The target was the very short patch repair endonuclease from the Terrabacteria group.

Target sequence: MQAVKSRDTAPEKAIRSLLFKKGFRYRIDCRPIEELNRRADILFKSAKIAIFIDGCFWHGCPIHGSQAKSNAAFWMEKIKHNQERDLDTNMKLAQAGWTVIRIWEHEEPEKAVERIIEIFERRKPNP

Starting minibinder sequence: NIVSEFMKELREYIKIVEKEAESTDDEDIVISRYDEFMELKFDYKLVMKYLKPKLSEKELKELENLYEEAKKELKRLAEEVKRRRRQ

Backbone model:
């Protein structure tokens, strides 16, 4: 379940720390656009990059694996809901000129940061 | 298990919102907690739809109480923020 905003998780803290050490400055828990009632976990406002760190609690973990056989209809509907919500969020942000980066909590923070920086470098404003 | 993890999320939500209701005057926090609650509401309905027959009477009552408490605490947060901003 990813309904409740988590406190600073160890992966989230690691990503923020690595970005900060590399000279990046960002906002946290901010709305990229007013019309969307969603807060990005990390936001580069001038580059229009919104980063969502998705809880890995339900991401193929042993709990999901052990529950899936007996709860398939529940998971089908929950996954469909999450996919529809994420797609809607991504579409609205893209229409407003934002780049969305989604990172799972199980991703290695260093590799996640490398991906963020690669995208940031490509997103540089054009003259 | 799904239900025990969901009740844990409800308890954490209640704890956060209860603490914020004591001190904040920030309307953006109320909006954020409302959005989170709408996801909890969806999850609650899904649990009741598919998993209710698997719950003991005790578990079901505890789940229902936590959900209603979360709803009540969100209302209290909204009311307290509104009161503080009028001062």
């Amino acid at each position: 379940m990813q309904a409740v905003k988590s406190r600073d998780t160890a992966p989230e803290k690691a990503i923020r720390s690595l970005l900060f050490k590399k000279g990046f400055r960002y906002r946290i828990d901010c709305r990229p656009i007013e019309e969307l009632n969603r807060r990005a976990d990390i936001l580069f406002k001038s580059a229009k990059i919104a980063i969502f760190i998705d809880g890995c609690f339900w991401h193929g973990c042993p709990i999901h694996g052990s529950q899936a056989k007996s709860n398939a209809a529940f998971w089908m509907e929950k996954i469909k809901h999450n996919q529809e919500r994420d797609l809607d969020t991504n579409m609205k942000l893209a229409q407003a000129g934002w780049t969305v980066i989604r990172i799972w909590e199980h991703e290695e923070p260093e590799k996640a940061v490398e991906r963020i920086i690669e995208i940031f470098e490509r997103r540089k404003p054009n003259p | 298990n799904i239900v025990s993890e969901f009740m844990k999320e409800l308890r954490e939500y209640i704890k956060i919102v209860e603490k914020e209701a004591e001190s904040t005057d920030d309307e953006d926090i109320v909006i954020s907690r409302y959005d989170e609650f709408m996801e909890l509401k969806f999850d609650y309905k899904l649990v009741m739809k598919y998993l209710k027959p698997k719950l003991s009477e005790k578990e079901l009552k505890e789940l229902e109480n936590l959900y209603e408490e979360a709803k009540k605490e969100l209302k209290r947060l909204a009311e307290e923020v509104k009161r503080r901003r009028r001062q």

All structures and binding outcomes described here were computed, and none was checked by experiment.

## Candidate 1: Phe6

With leucine in place of the binder's Phe6, predicted affinity rose above that of the starting design. In the first helix, phenylalanine had rested against the target's Met1, whereas leucine met its Trp58. The binder's Glu9 gained a hydrogen bond to that tryptophan and its Ile2 reached the target's Phe57, while contacts with target Ala3 and Val4 were lost. The smaller side chain probably let the helix settle against this aromatic loop. This candidate became the parent sequence.

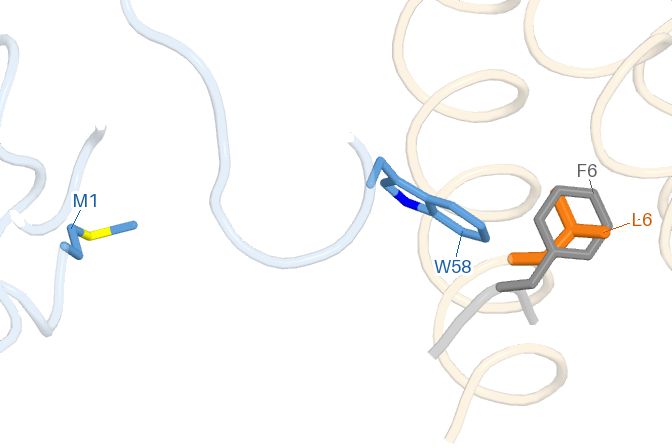
Leucine in place of Phe6, with the old side chain gray, the new one orange, and the target's Met1 and Trp58 blue. These views use one predicted model apiece and draw its polar contacts as dashes; the text counts only contacts that most of the models share.

## Candidate 2: Leu46

The candidate with alanine in place of Leu46 behaved in the predictions as a poorer binder than the parent sequence. From the second helix, leucine had spanned the target's Phe74, Glu77 and Lys78, but alanine reached only Phe74. The first helix also lost its contacts with target Phe57 and its hydrogen bond to Trp58. A methyl group was probably too small to fill the space against the target helix, and Leu46 stayed.

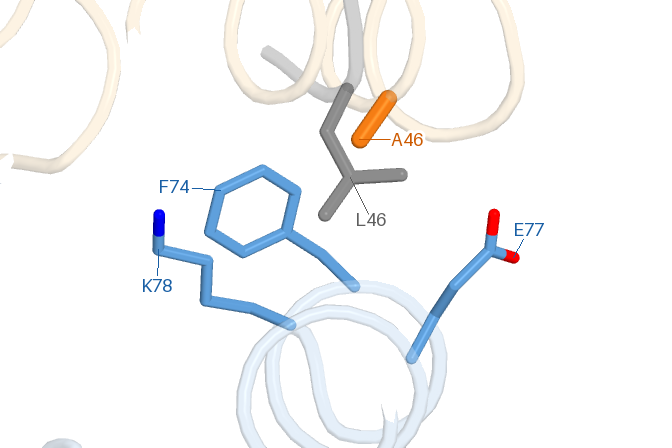
Alanine in place of Leu46, beside the target's Phe74, Glu77 and Lys78.

## Candidate 3: Val47

Next came methionine in place of Val47, and its predicted binding was weaker than that of the parent sequence. Both side chains met the target's Phe74, but the binder shifted, its first helix giving up contacts with target Phe57 and Trp58 and gaining others with Met1 and Val4. The longer side chain may have fitted only by displacing the binder. Valine was retained.

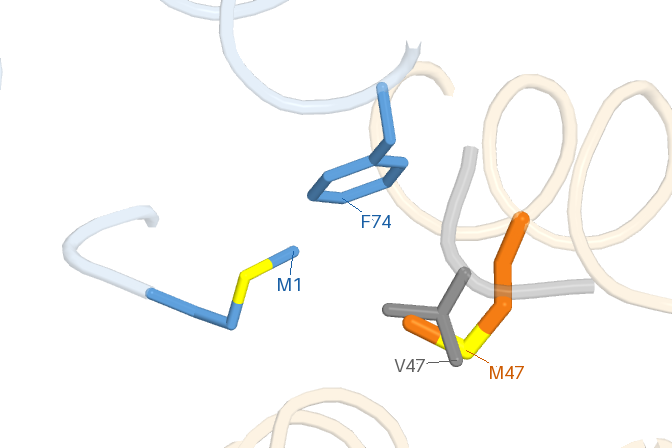
Methionine in place of Val47, with the target's Met1 and Phe74.

## Candidate 4: Asp43

With threonine in place of Asp43, recognition of the target was predicted to improve. This second-helix aspartate had lain against the target's Trp58 and formed a salt bridge with its Lys78. Threonine kept the tryptophan contact and hydrogen-bonded to the lysine instead. A neutral, partly nonpolar side chain plausibly suited the aromatic neighbour better while still offering the lysine a partner. Elsewhere, binder Asp35 gained a salt bridge to target Arg85, and binder Leu51 left target Phe74. The edit joined the parent sequence.

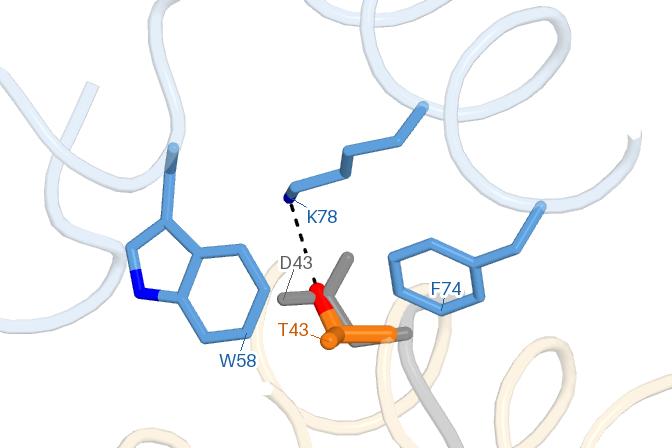
Threonine in place of Asp43, among the target's Trp58, Phe74 and Lys78.

## Candidate 5: Lys19 and Arg33

Valine in place of Lys19 and glutamate in place of Arg33 together yielded a tighter predicted binder. In the second helix, Arg33 had held a positive charge near the target's Arg7 and Arg39, and glutamate replaced that likely repulsion with a salt bridge to Arg39. Binder Asp35 also gained contact with target Arg38. In the first helix, Lys19 had lacked a stable partner, and valine only grazed target Ala3. The charge reversal seemed the likelier cause, although this candidate could not separate the edits. Both were carried forward.

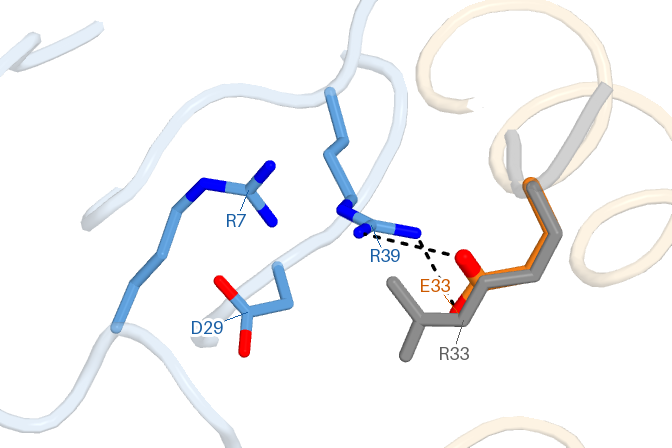
Glutamate in place of Arg33, with the target's Arg7, Asp29 and Arg39.

## Candidate 6: Glu33 and Asp35

With alanine in place of Glu33 and phenylalanine in place of Asp35, predicted affinity fell. Alanine lost the salt bridge to the target's Arg39. Phenylalanine stayed against target Asn37 but lost the Arg38 contact and the salt bridge to Arg85. Stripping acids from a helix that faced so many arginines probably explained the decline, though the share of each edit was unknown. Neither was kept.

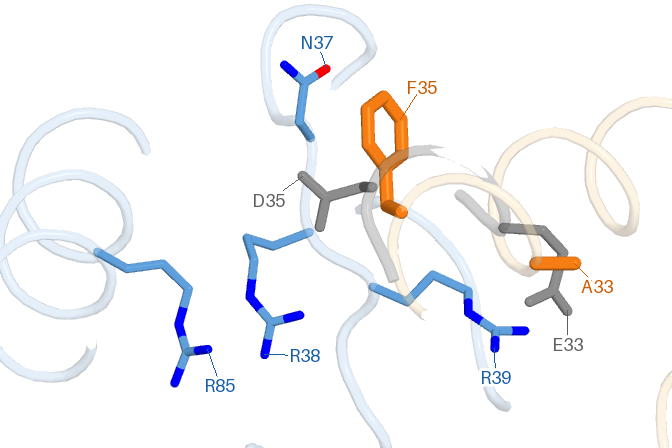
Alanine in place of Glu33 and phenylalanine in place of Asp35, with the target's Asn37, Arg38, Arg39 and Arg85.

## Candidate 7: Ile31

The candidate with glutamate in place of Ile31 was modelled as a compromised binder. Early in the second helix, isoleucine had leaned on the target's Arg31 and Asn37. Glutamate formed a salt bridge with that arginine, but the bridges from binder Glu33 to target Arg39 and from binder Asp35 to target Arg85 disappeared. The nonpolar contact may have held the helix where those neighbouring acids could reach their partners. Ile31 remained.

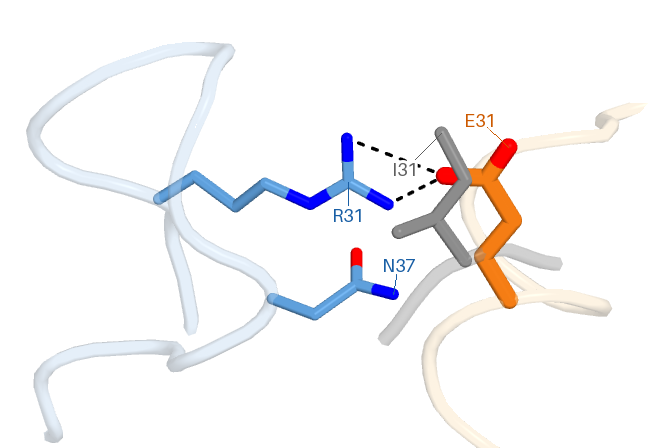
Glutamate in place of Ile31, beside the target's Arg31 and Asn37.

## Candidate 8: Tyr34

For phenylalanine in place of Tyr34, computed binding was on par with that of the parent sequence. Neither ring made lasting contact with the target from this second-helix position, so the hydroxyl appeared to contribute little to the interface. The parent sequence kept its tyrosine.

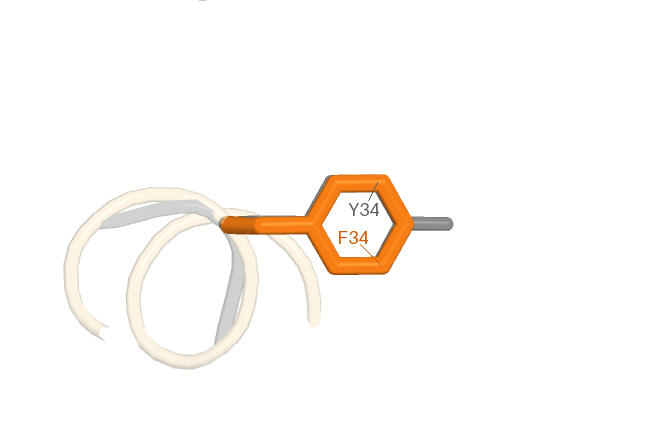
Phenylalanine in place of Tyr34, with no target residue near enough to draw.

## Candidate 9: Val47 and Arg86

With isoleucine in place of Val47 and serine in place of Arg86, recognition was predicted to continue unaltered. Isoleucine lay against the target's Phe74 as valine had, while position 86, in the binder's third helix, had no regular target partner before or after. Neither edit was adopted.

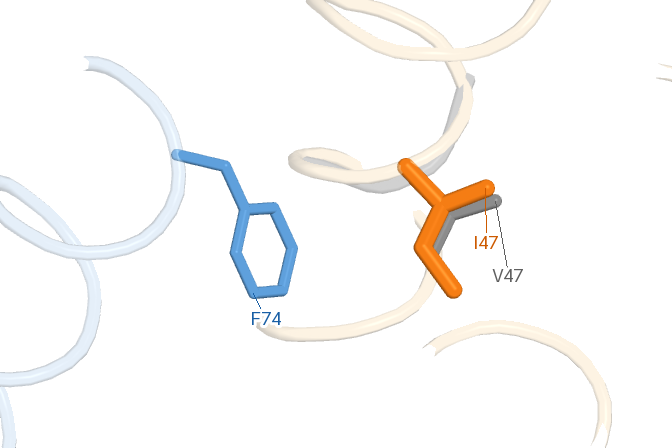
Isoleucine in place of Val47, next to the target's Phe74.

## Candidate 10: Val47 alone

Isoleucine in place of Val47, applied alone, yielded a predicted binder equivalent to the parent sequence. The contact with target Phe74 persisted, and the result suggested that the serine had masked nothing in the previous candidate. Since methionine had fared worse, the site seemed to prefer compact, beta-branched side chains, with no reward for an extra carbon. Valine stayed.

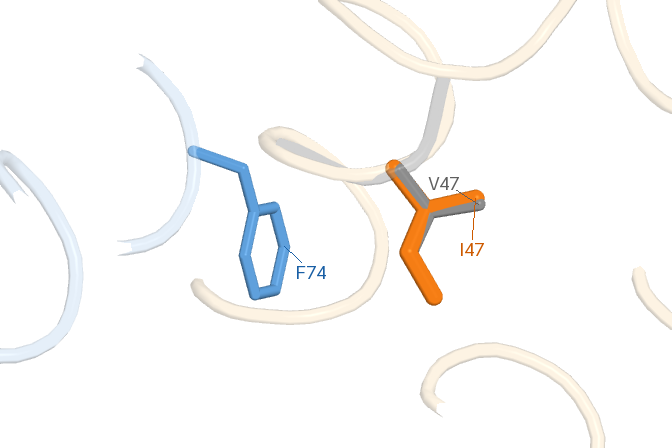
Isoleucine in place of Val47 as a single edit, with the target's Phe74.

## Candidate 11: Glu12

With asparagine in place of Glu12, predicted affinity stayed level. The first-helix glutamate had made no persistent contact, and asparagine merely brushed the target's Ser6 and Arg7. Such a glancing approach was apparently too slight to matter, and the edit was left out.

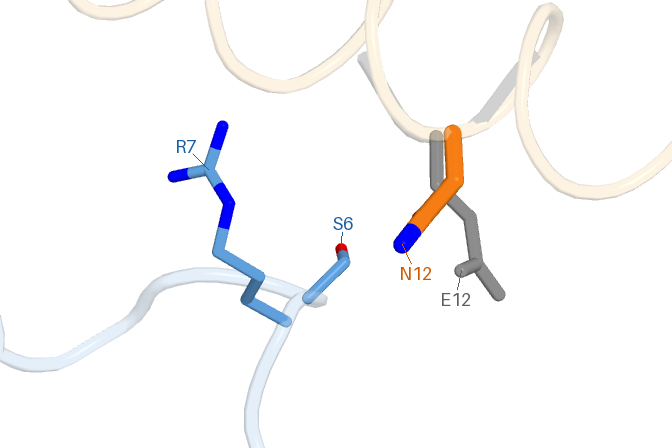
Asparagine in place of Glu12, near the target's Ser6 and Arg7.

## Candidate 12: Glu33

The candidate with glutamine in place of Glu33 behaved as a weaker binder in the predictions. The salt bridge to the target's Arg39 vanished, and binder Asp35 lost its hold on target Arg38 and Arg85. Glutamine has nearly the shape of glutamate without the charge, so this single edit pointed to the charge as what mattered. That reading also fitted the earlier designs with arginine or alanine here. Glu33 was retained.

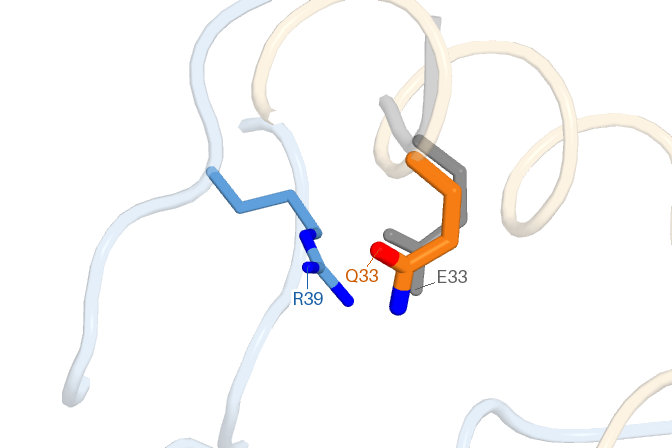
Glutamine in place of Glu33, with the target's Arg39.

## Candidate 13: Leu55

For methionine in place of Leu55, modelled binding matched that of the parent sequence. The residue sat in a binder loop after the second helix, where neither hydrophobic side chain engaged the target consistently. Leucine was kept.

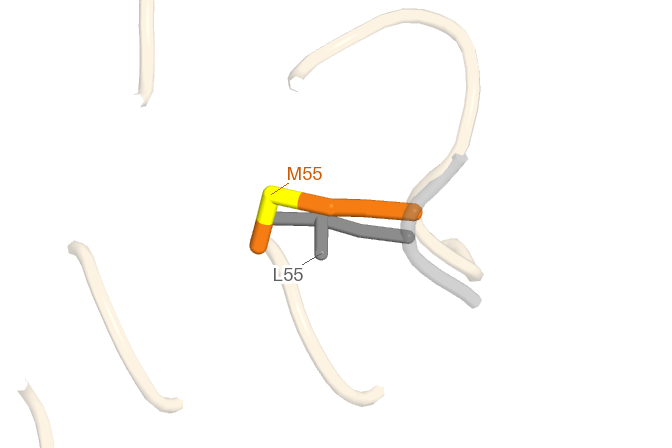
Methionine in place of Leu55, with no target residue close enough to show.

## Candidate 14: Glu9

With aspartate in place of Glu9, recognition was expected to remain much the same. The shorter acid preserved the hydrogen bond to the target's Trp58 but no longer lay against that residue. The extra methylene of glutamate therefore seemed dispensable, although the value of the hydrogen bond itself went untested. The parent sequence was unchanged.

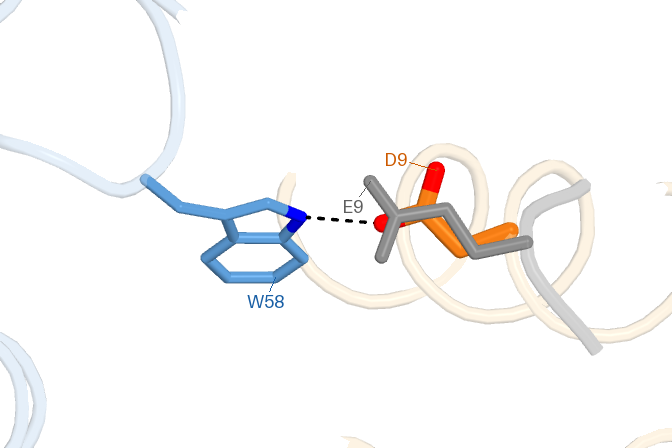
Aspartate in place of Glu9, beside the target's Trp58.

## Candidate 15: Phe42

Tyrosine in place of Phe42 gave a binder predicted to be equivalent to the parent sequence. Either ring rested against the target's His81 from the second helix, and the added hydroxyl found no stable hydrogen-bonding partner on the target. The edit was not carried forward.

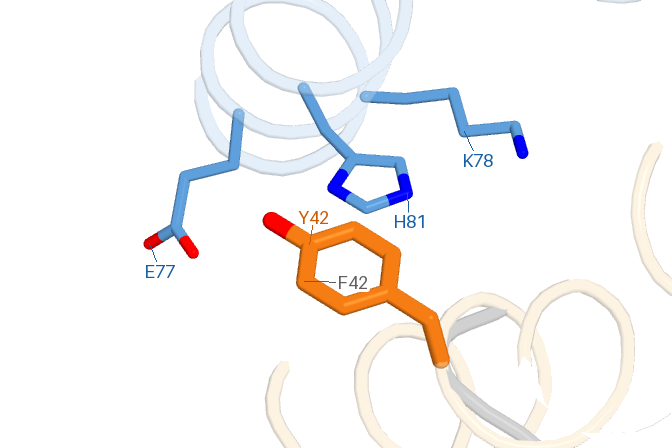
Tyrosine in place of Phe42, with the target's Glu77, Lys78 and His81.

## Candidate 16: Asn1

With aspartate in place of Asn1, computed affinity held steady. At the binder's amino terminus, both residues only skimmed the target's Phe57, which offered no complementary charge to the new acid. Asparagine remained.

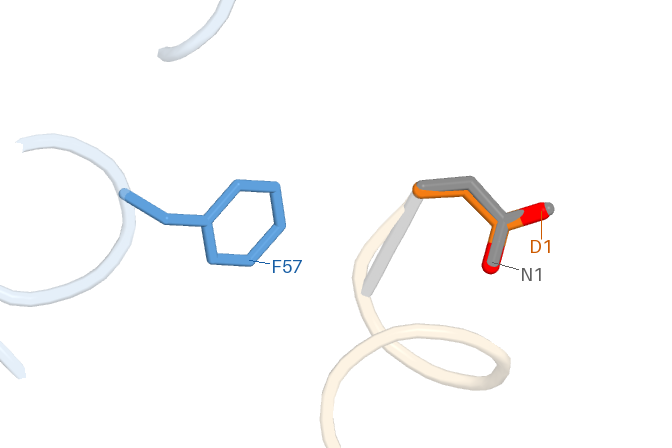
Aspartate in place of Asn1, near the target's Phe57.

## Candidate 17: Asp28

The candidate with isoleucine in place of Asp28 was modelled as a poorer binder. Near the start of the second helix, aspartate had formed a salt bridge with the target's Arg31, whereas isoleucine found no lasting partner. Binder Ile31 and Asp35 also lost contact with target Asn37, and binder Glu33 lost its bridge to target Arg39. The aspartate probably anchored this end of the helix to the basic loop, and it was kept.

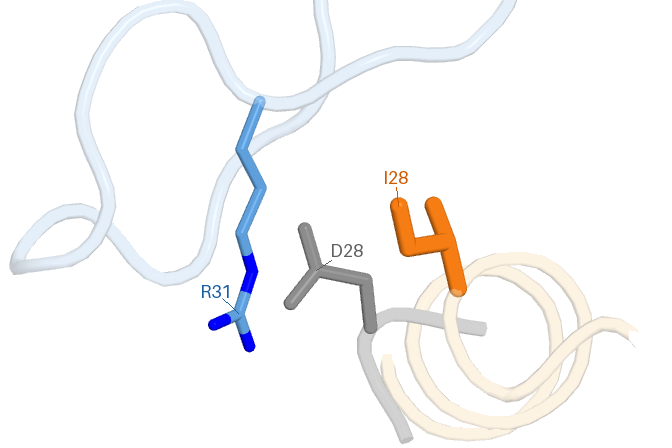
Isoleucine in place of Asp28, with the target's Arg31.

## The resulting design

The best design was candidate 5, which carried leucine in place of Phe6, valine in place of Lys19, glutamate in place of Arg33 and threonine in place of Asp43. Its predicted binding was far better than that of the starting design, and its interface was modelled with confidence.

Final sequence: NIVSELMKELREYIKIVEVEAESTDDEDIVISEYDEFMELKFTYKLVMKYLKPKLSEKELKELENLYEEAKKELKRLAEEVKRRRRQ

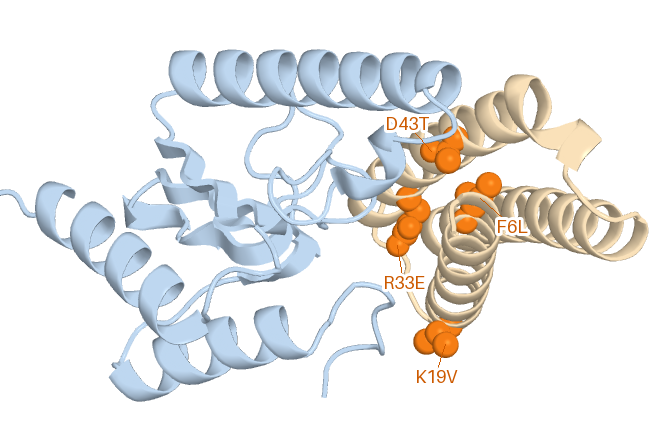
The whole final complex, with the target pale blue, the binder pale orange, and the side chains that differ from the start as orange spheres.

## What the target wanted from a binder

The predictions favored acidic side chains where the second helix faced the target's arginines: binder Asp28, Glu33 and Asp35 paired with target Arg31, Arg39 and Arg85, respectively, and the unedited binder Glu39 also reached Arg85. Within that acidic stretch, binder position 31 did better as isoleucine than as another acid.

Against the target helix bearing Phe74 and His81, they favored leucine over alanine at binder position 46 and compact valine or isoleucine at 47, and accepted phenylalanine or tyrosine at 42. Around the target's Trp58, they preferred leucine to phenylalanine at binder position 6, although Leu6 was not among the final model's steady contacts, and threonine to aspartate at 43. Either acid at 9 supplied the hydrogen bond. The binder's Ile2, Glu5, Ser32, Lys49, Tyr50, Leu51 and Lys54 also lined the interface but were never varied.

The predictions argued against putting positive charge near the target's arginines, removing the acids paired with them, shrinking binder Leu46 to alanine or placing a long methionine at 47. Edits confined to positions with little or no target contact left predicted binding about where it was.